# Substitutions in a minibinder against a Saliceae TF-B3 domain-containing protein

A tryptophan on a β-strand was the most distinctive residue of the site on this target, a TF-B3 domain-containing protein from Saliceae, possibly represented here by only one domain. All structures and outcomes below were computed, and none rested on a binding measurement.

Target sequence: MEPVHLLTKKLKKSHISHALSIPIHALKAFPIPEGAHMMNFEAVDATDNAWRFCLSTRLTGAYPKPVLLRSSWHRFVEQKGLASGDRVVFFMERDEADDMVRRYTVRAQRKVTTLMGQDVWVDVEHLPLYGL

Starting binder, 94 residues: MKLKLEKYSVYVDFGKKAAEEVAEVLKEIGEGGYEKYKELVKKRKKSKAEKFVIALYDLIMKMFGVDLKNLGHMEISLTDGTVMIKVSFDKLVN

Backbone model:
Amino acid sequence: MEPVHLLTKKLKKSHISHALSIPIHALKAFPIPEGAHMMNFEAVDATDNAWRFCLSTRLTGAYPKPVLLRSSWHRFVEQKGLASGDRVVFFMERDEADDMVRRYTVRAQRKVTTLMGQDVWVDVEHLPLYGL
Amino acid sequence: MKLKLEKYSVYVDFGKKAAEEVAEVLKEIGEGGYEKYKELVKKRKKSKAEKFVIALYDLIMKMFGVDLKNLGHMEISLTDGTVMIKVSFDKLVN
């Protein structure tokens, strides 16, 4: 099965330093247990390493404001060397048999150029200076 | 000296129609290989999608130090509700 795109987030300075805000439309892909406000999930990166994230929603106020909590999100930011202007993309794969989520994937990406008016992105793990 | 194949990806955002046009050209080159790419470069009149694909391949070869003659596998995907084109290729590394 082809991965299903869940969200793309171009990172701002606040996302680098704090929690990652998530668009509300992406919540449908995260089956938060009834009555719960949080869900842990794993996502596999471009080099097959698994990362644990905690998705939190608020039940108070006029509408939910979902985020990936800073503690788990910031470890990913630090290890990938993410900065303002980079982006993160989440996908999911469903199990063929029962339509349940089989796994999530995450891609940390950096813009390397603009080509004929189109931004070109690559996974940060594959850039020449990764890990320096 | 040991050589390994690693999979690299390049991502480009488009509107849905443009993404489909570019993906079609990329699929033709993926199936026809270097010879199909040479045919594309030689065409007298080229679409915007064809011009973009030529430029993208040049970028990939220069950025990753690969030769189009030696590209093994190329996979193109469009995801539902997205305009992202993913071009994946194998690169021989030490």

In the starting model, binder Y11, on strand 1, made a backbone hydrogen bond with that tryptophan, target W121. Binder helix 3 lay against the target's stretch from V112 to V122, while strands 2 and 3 and the loop between them faced target E2, H5, V89 and F91. Each variant was made from the running best and compared with it.

1. The binder's S to F at position 77 (strand 2) and M to I at position 84 (strand 3) gave a predicted gain. Binder S77 had only grazed target E2, whereas F77 rested on E2 and P3, and position 84 exchanged target V89 for F91. Binder V12 lost its contact with target Q118. An aromatic ring against proline plausibly buried more nonpolar surface, though neither substitution was tested alone. Both were carried forward.

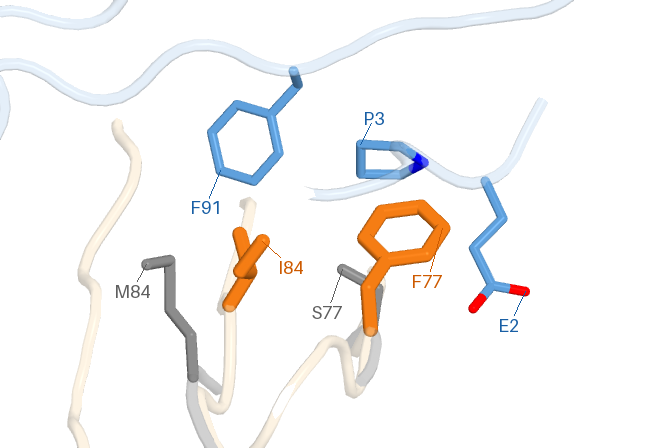
M to I at position 84 and S to F at position 77 near target E2, P3 and F91, with the old binder laid onto the new pose, old side chains in gray, new ones in orange and target residues in blue. Dashes in these pictures mark polar contacts in a single prediction; some don't hold up in repeat predictions, and the text doesn't count them.

2. With S to D at position 9 (strand 1) and F to V at position 52 (helix 3), the binder was far inferior by the score. Binder D9 formed a salt bridge with target R107 but sat near the like charge of D123, and binder Y11 lost its hydrogen bond and packing with D123. Binder F52 had covered target L115, M116 and Q118, while V52 reached only M116. Charge repulsion and lost coverage may both have outweighed the new bridge.

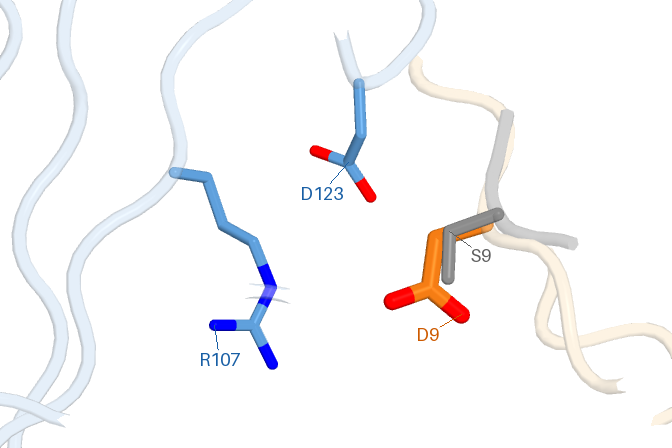
S to D at position 9, with target R107 and D123.

3. K to S at position 7 and Y to N at position 8, both on binder strand 1, were predicted to be harmful. Binder K7 had hydrogen-bonded through its backbone to target H126, which S7 only brushed. Binder N8 still touched H126, but with a smaller, more polar side chain. The hold on this target loop probably loosened, although contacts also shifted elsewhere.

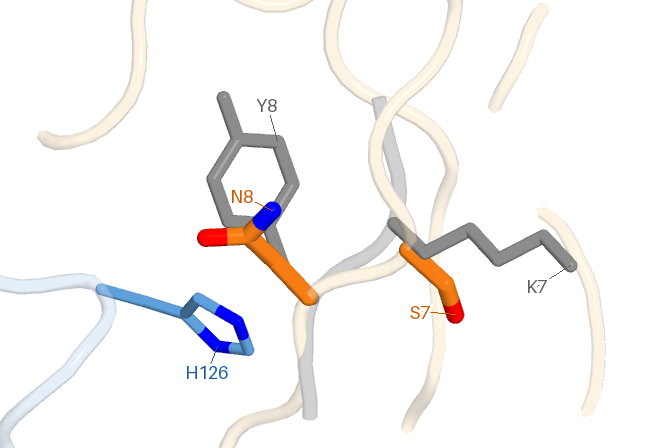
Y to N at position 8 and K to S at position 7, with target H126.

4. Y to H at position 11 (strand 1) and A to F at position 55 (helix 3) brought a large predicted loss. Binder Y11 had lain against target Q109, W121, V122 and D123, hydrogen-bonding to D123. Binder H11 kept the backbone bond to W121, but its side chain met F91 and Q109 instead, hydrogen-bonding to the latter. Binder F55 added target M116 to the existing L115 contact. The shorter ring's failure to reach D123 was a plausible cause, as was crowding at position 55.

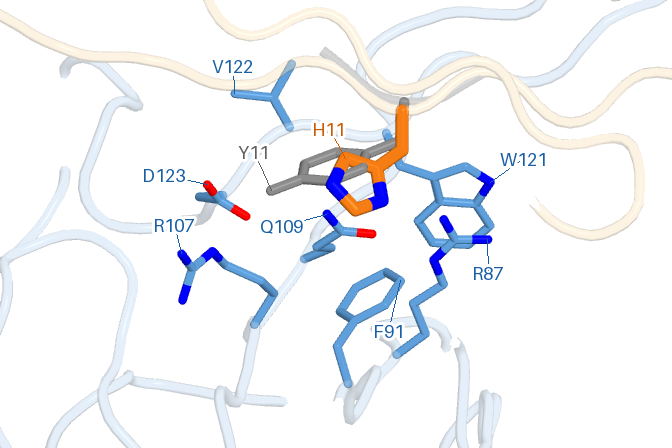
Y to H at position 11, with target residues including F91, Q109, W121 and D123.

5. The variant with Y to R at position 11 and F to W at position 77 was predicted to bind far more weakly. It could not be placed reliably on the target, so its new contacts were unknown. It had replaced the tyrosine lying on target W121 with a flexible cation and enlarged the ring beside target P3, and either could have disturbed the fit.

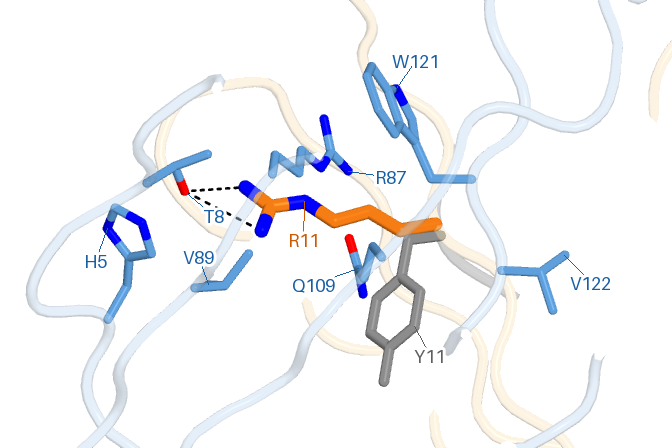
Y to R at position 11, with target residues including R87, Q109 and W121.

6. F to L at position 52 and A to S at position 55, both on binder helix 3, were predicted to be very harmful. Binder L52 retained target L115 and M116 but, like valine before it, missed Q118. Binder S55 still touched target L115, now setting a hydroxyl against a nonpolar side chain. The result suggested that this patch preferred broad hydrophobic cover.

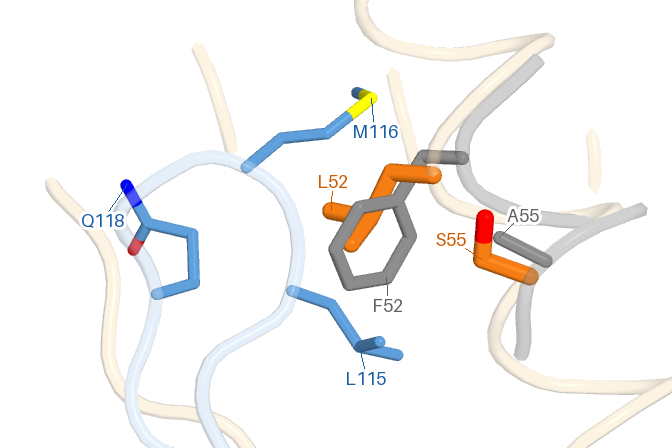
F to L at position 52 and A to S at position 55, with target L115, M116 and Q118.

7. A large predicted loss followed Y to D at position 8 and D to A at position 13, both on binder strand 1. No trustworthy model of the complex emerged. The substitutions removed the ring that had rested on target H126 and the carboxylate that had formed a salt bridge with target R87, and their effects could not be separated.

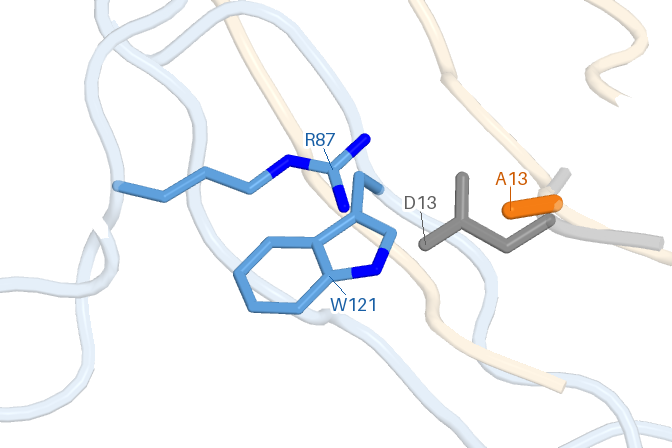
D to A at position 13 near target R87 and W121, with the variant laid onto the earlier design's pose.

8. With D to N at position 13 (strand 1) and M to F at position 74 (strand 2), the binder was superior by the score. The salt bridge to target R87 became a hydrogen bond from binder N13, so a negative charge was evidently not required there. Position 74 had no consistent target contact before or after, and may have acted through the binder's own fold. Binder V12 regained target Q118 and binder F77 shifted from target E2 to F91, while binder M63 left target V122 and binder I84 left target F91. These contacts did not clearly explain the gain. Both substitutions were carried forward.

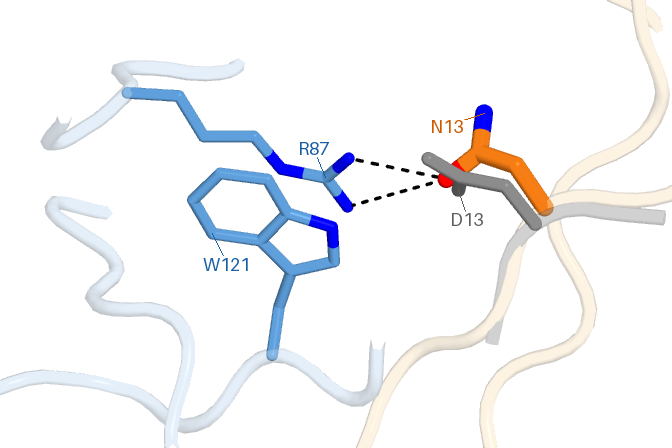
D to N at position 13, with target R87 and W121.

9. V to K at position 12 (strand 1) and F to Y at position 77 (strand 2) left the binder far inferior by the score. Its position on the target was uncertain. Binder V12 had sat against target Q118 and V120, where a long, charged lysine probably fitted poorly. The added hydroxyl at position 77 may also have been unwelcome near target P3 and F91.

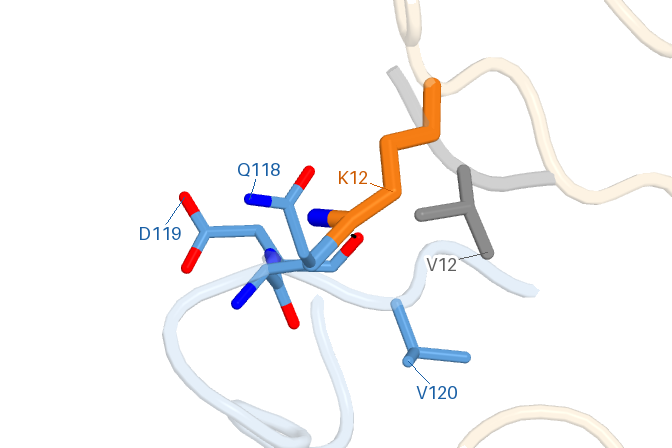
V to K at position 12, with target Q118, D119 and V120.

10. The binder with V to I at position 12 and F to I at position 64 (helix 3) was predicted to bind much more weakly. Binder I12 kept valine's partners, target Q118 and V120. Position 64, however, left target V122 for Y130, and binder K51 and F77 lost target M116 and F91, respectively. New hydrogen bonds from binder T79 and D80 to target H5 did not compensate. Losing the ring on V122 may have let the binder shift.

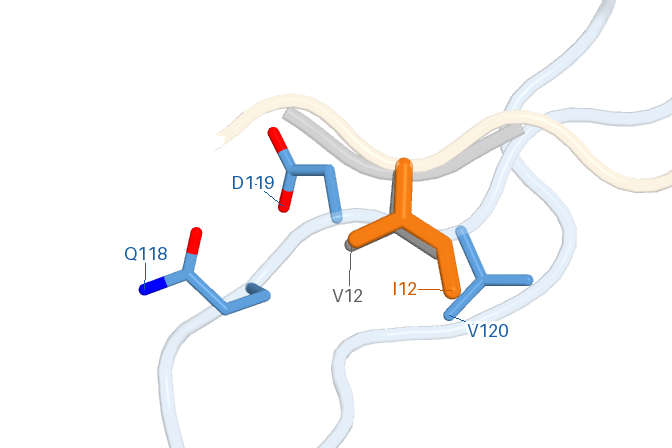
V to I at position 12, with target Q118, D119 and V120.

11. Y to Q at position 11 and F to A at position 14, both on binder strand 1, produced a large predicted loss. Binder Q11 kept the backbone bond to target W121 and hydrogen-bonded to R87 and Q109, but gave up tyrosine's packing and its bond to D123. Binder S9 picked up a bond to target D123, while binder A14 scarcely reached target Q118, which F14 had covered. New polar contacts apparently could not replace the aromatic surface removed.

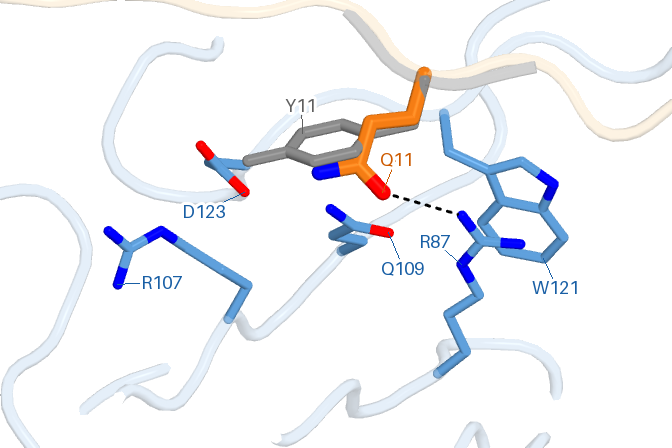
Y to Q at position 11, with target residues including R87, Q109, W121 and D123.

12. Y to F at position 8 and V to R at position 12 were predicted to be strongly harmful. The modelling found no dependable placement. Position 8, beside target H126, had lost only a hydroxyl, so the large cation introduced next to target V120 was the likelier cause. This matched the lysine variant, though neither charge was tested alone.

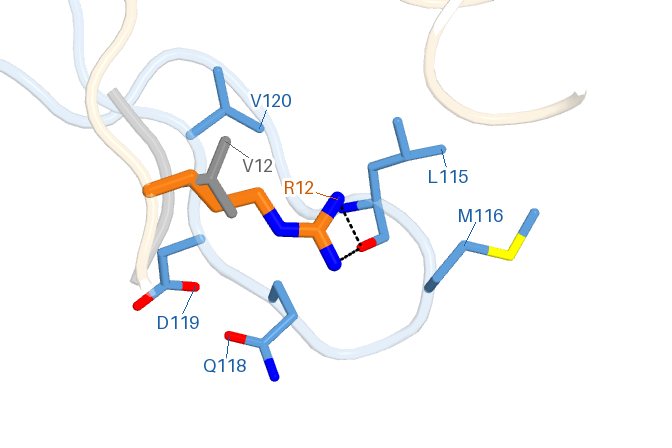
V to R at position 12, with target residues including L115, Q118 and V120.

13. With L to P at position 56 (helix 3) and F to I at position 77, the binder was far inferior by the score. The arrangement of the complex remained unresolved. Proline lacks a backbone NH and probably distorted the helix where binder L56 had met target L115. Isoleucine also removed the flat ring that had spanned target P3 and F91.

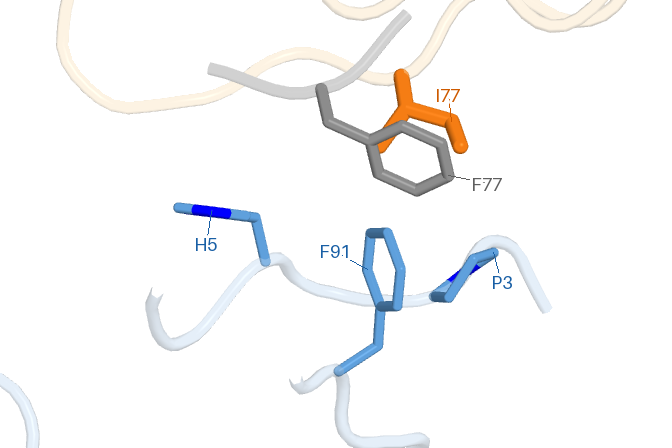
F to I at position 77, with target P3, H5 and F91.

14. Y to K at position 8 and L to M at position 56 gave a large predicted loss. Binder K8 still touched target H126, and binder M56 reached target V120 as well as L115. Elsewhere, binder F64 gave way to M63 on target V122, and binder F77 moved from target F91 to E2. The loss of these aromatic contacts may have mattered, but the local contacts did little to explain so large a drop.

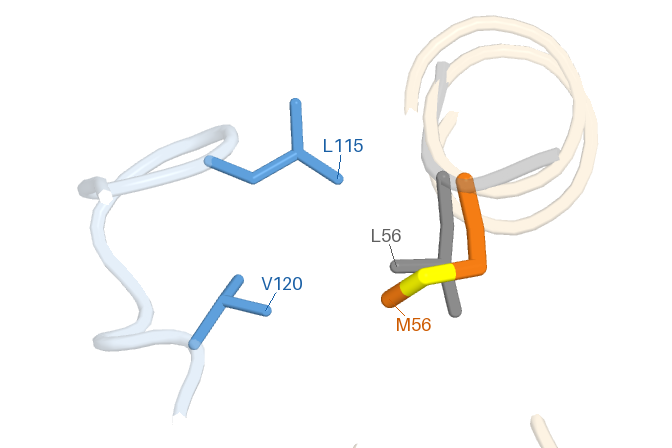
L to M at position 56, with target L115 and V120.

15. The variant with Y to R at position 8 and V to I at position 12 was predicted to bind more weakly. Binder R8 stayed on target H126, while binder I12 kept target V120 but lost Q118. As in variant 14, binder F64 left target V122 and binder F77 left target F91. The loss was smaller than in variant 10, which shared I12, suggesting that the substitution at position 64 had contributed there.

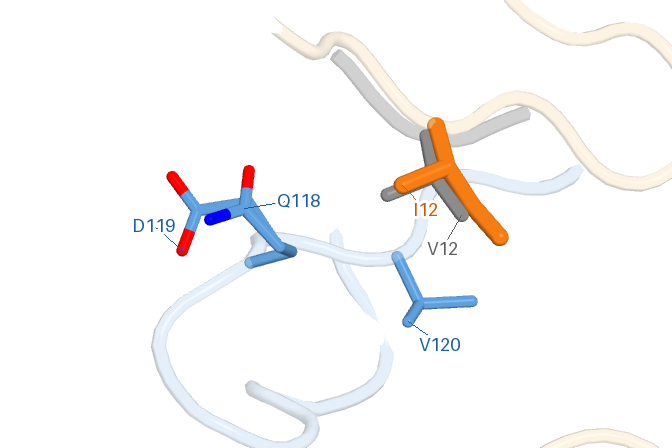
V to I at position 12, with target Q118, D119 and V120.

16. F to W at position 64 and T to Y at position 79, in a binder loop, were predicted to be harmful. Binder W64 kept target V122 and added a hydrogen bond to the backbone of H126. Binder Y79 kept target H5 and added F91. The contacts looked richer and did not account for the loss, though the bulkier rings may have strained the fit.

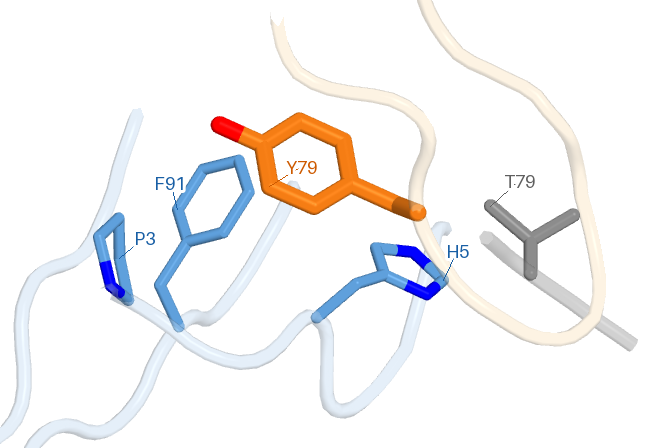
T to Y at position 79 near target P3, H5 and F91, with the old binder laid onto the new pose.

17. Y to H at position 11 and F to L at position 14 made the binder far inferior by the score. As in variant 4, binder H11 kept the backbone bond to target W121 and engaged F91 and Q109, but lost D123 and the packing on W121. Binder L14 still touched target Q118, although binder V12 no longer did. The same large loss with a different accompanying substitution pointed toward position 11, without isolating it.

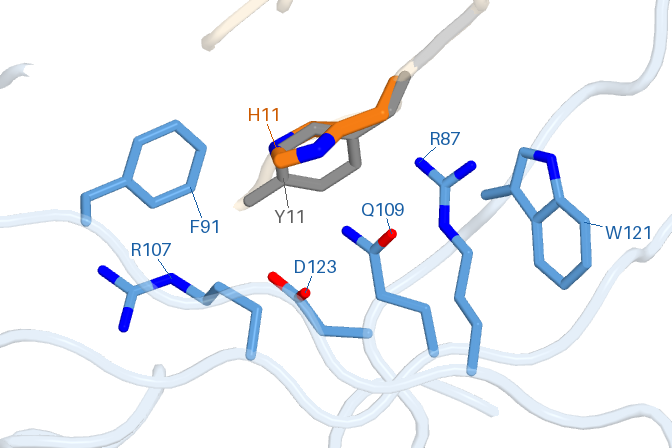
Y to H at position 11, with target residues including F91, Q109, W121 and D123.

The best design overall was variant 8, which carried D to N at position 13, M to F at position 74, S to F at position 77 and M to I at position 84. It was far superior to the start by the score, and its interface was predicted with confidence.

Final binder: MKLKLEKYSVYVNFGKKAAEEVAEVLKEIGEGGYEKYKELVKKRKKSKAEKFVIALYDLIMKMFGVDLKNLGHFEIFLTDGTVIIKVSFDKLVN

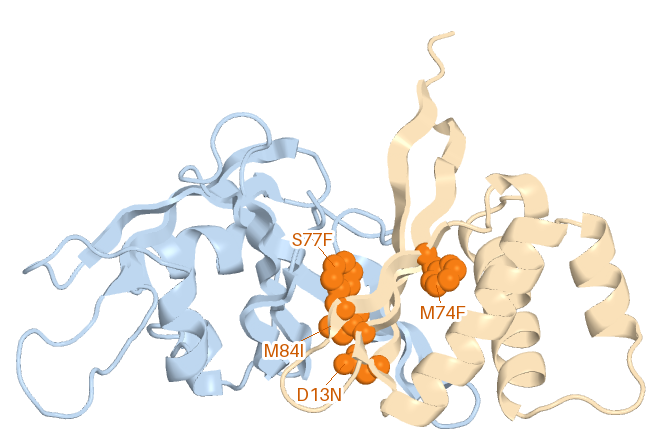
The whole final complex, with the target in pale blue, the binder in pale orange and the side chains that differ from the start as orange spheres.

Because substitutions always came in pairs, preferences at single positions remained inferences. On binder strand 1, the predictions favored Y11, which combined backbone pairing with target W121, ring packing on Q109 and W121, and a hydrogen bond to D123. Around it they favored Y8 against target H126, a compact, nonpolar V12 against target Q118 and V120, and an aromatic F14 on target Q118. A neutral hydrogen-bonding side chain at position 13 sufficed for target R87.

On binder helix 3, the predictions favored nonpolar side chains: F52 across target L115, M116 and Q118, A55 and L56 on target L115, and F64 on target V122. On strand 2, they favored F77 over target P3 and F91. They disfavored variants that replaced Y8 or Y11, put a long cation at position 12 or an acid near target D123, shrank F14 or F52, or placed proline in helix 3. Extra hydrogen bonds or bulk brought no predicted gain when they came at the cost of this aromatic packing.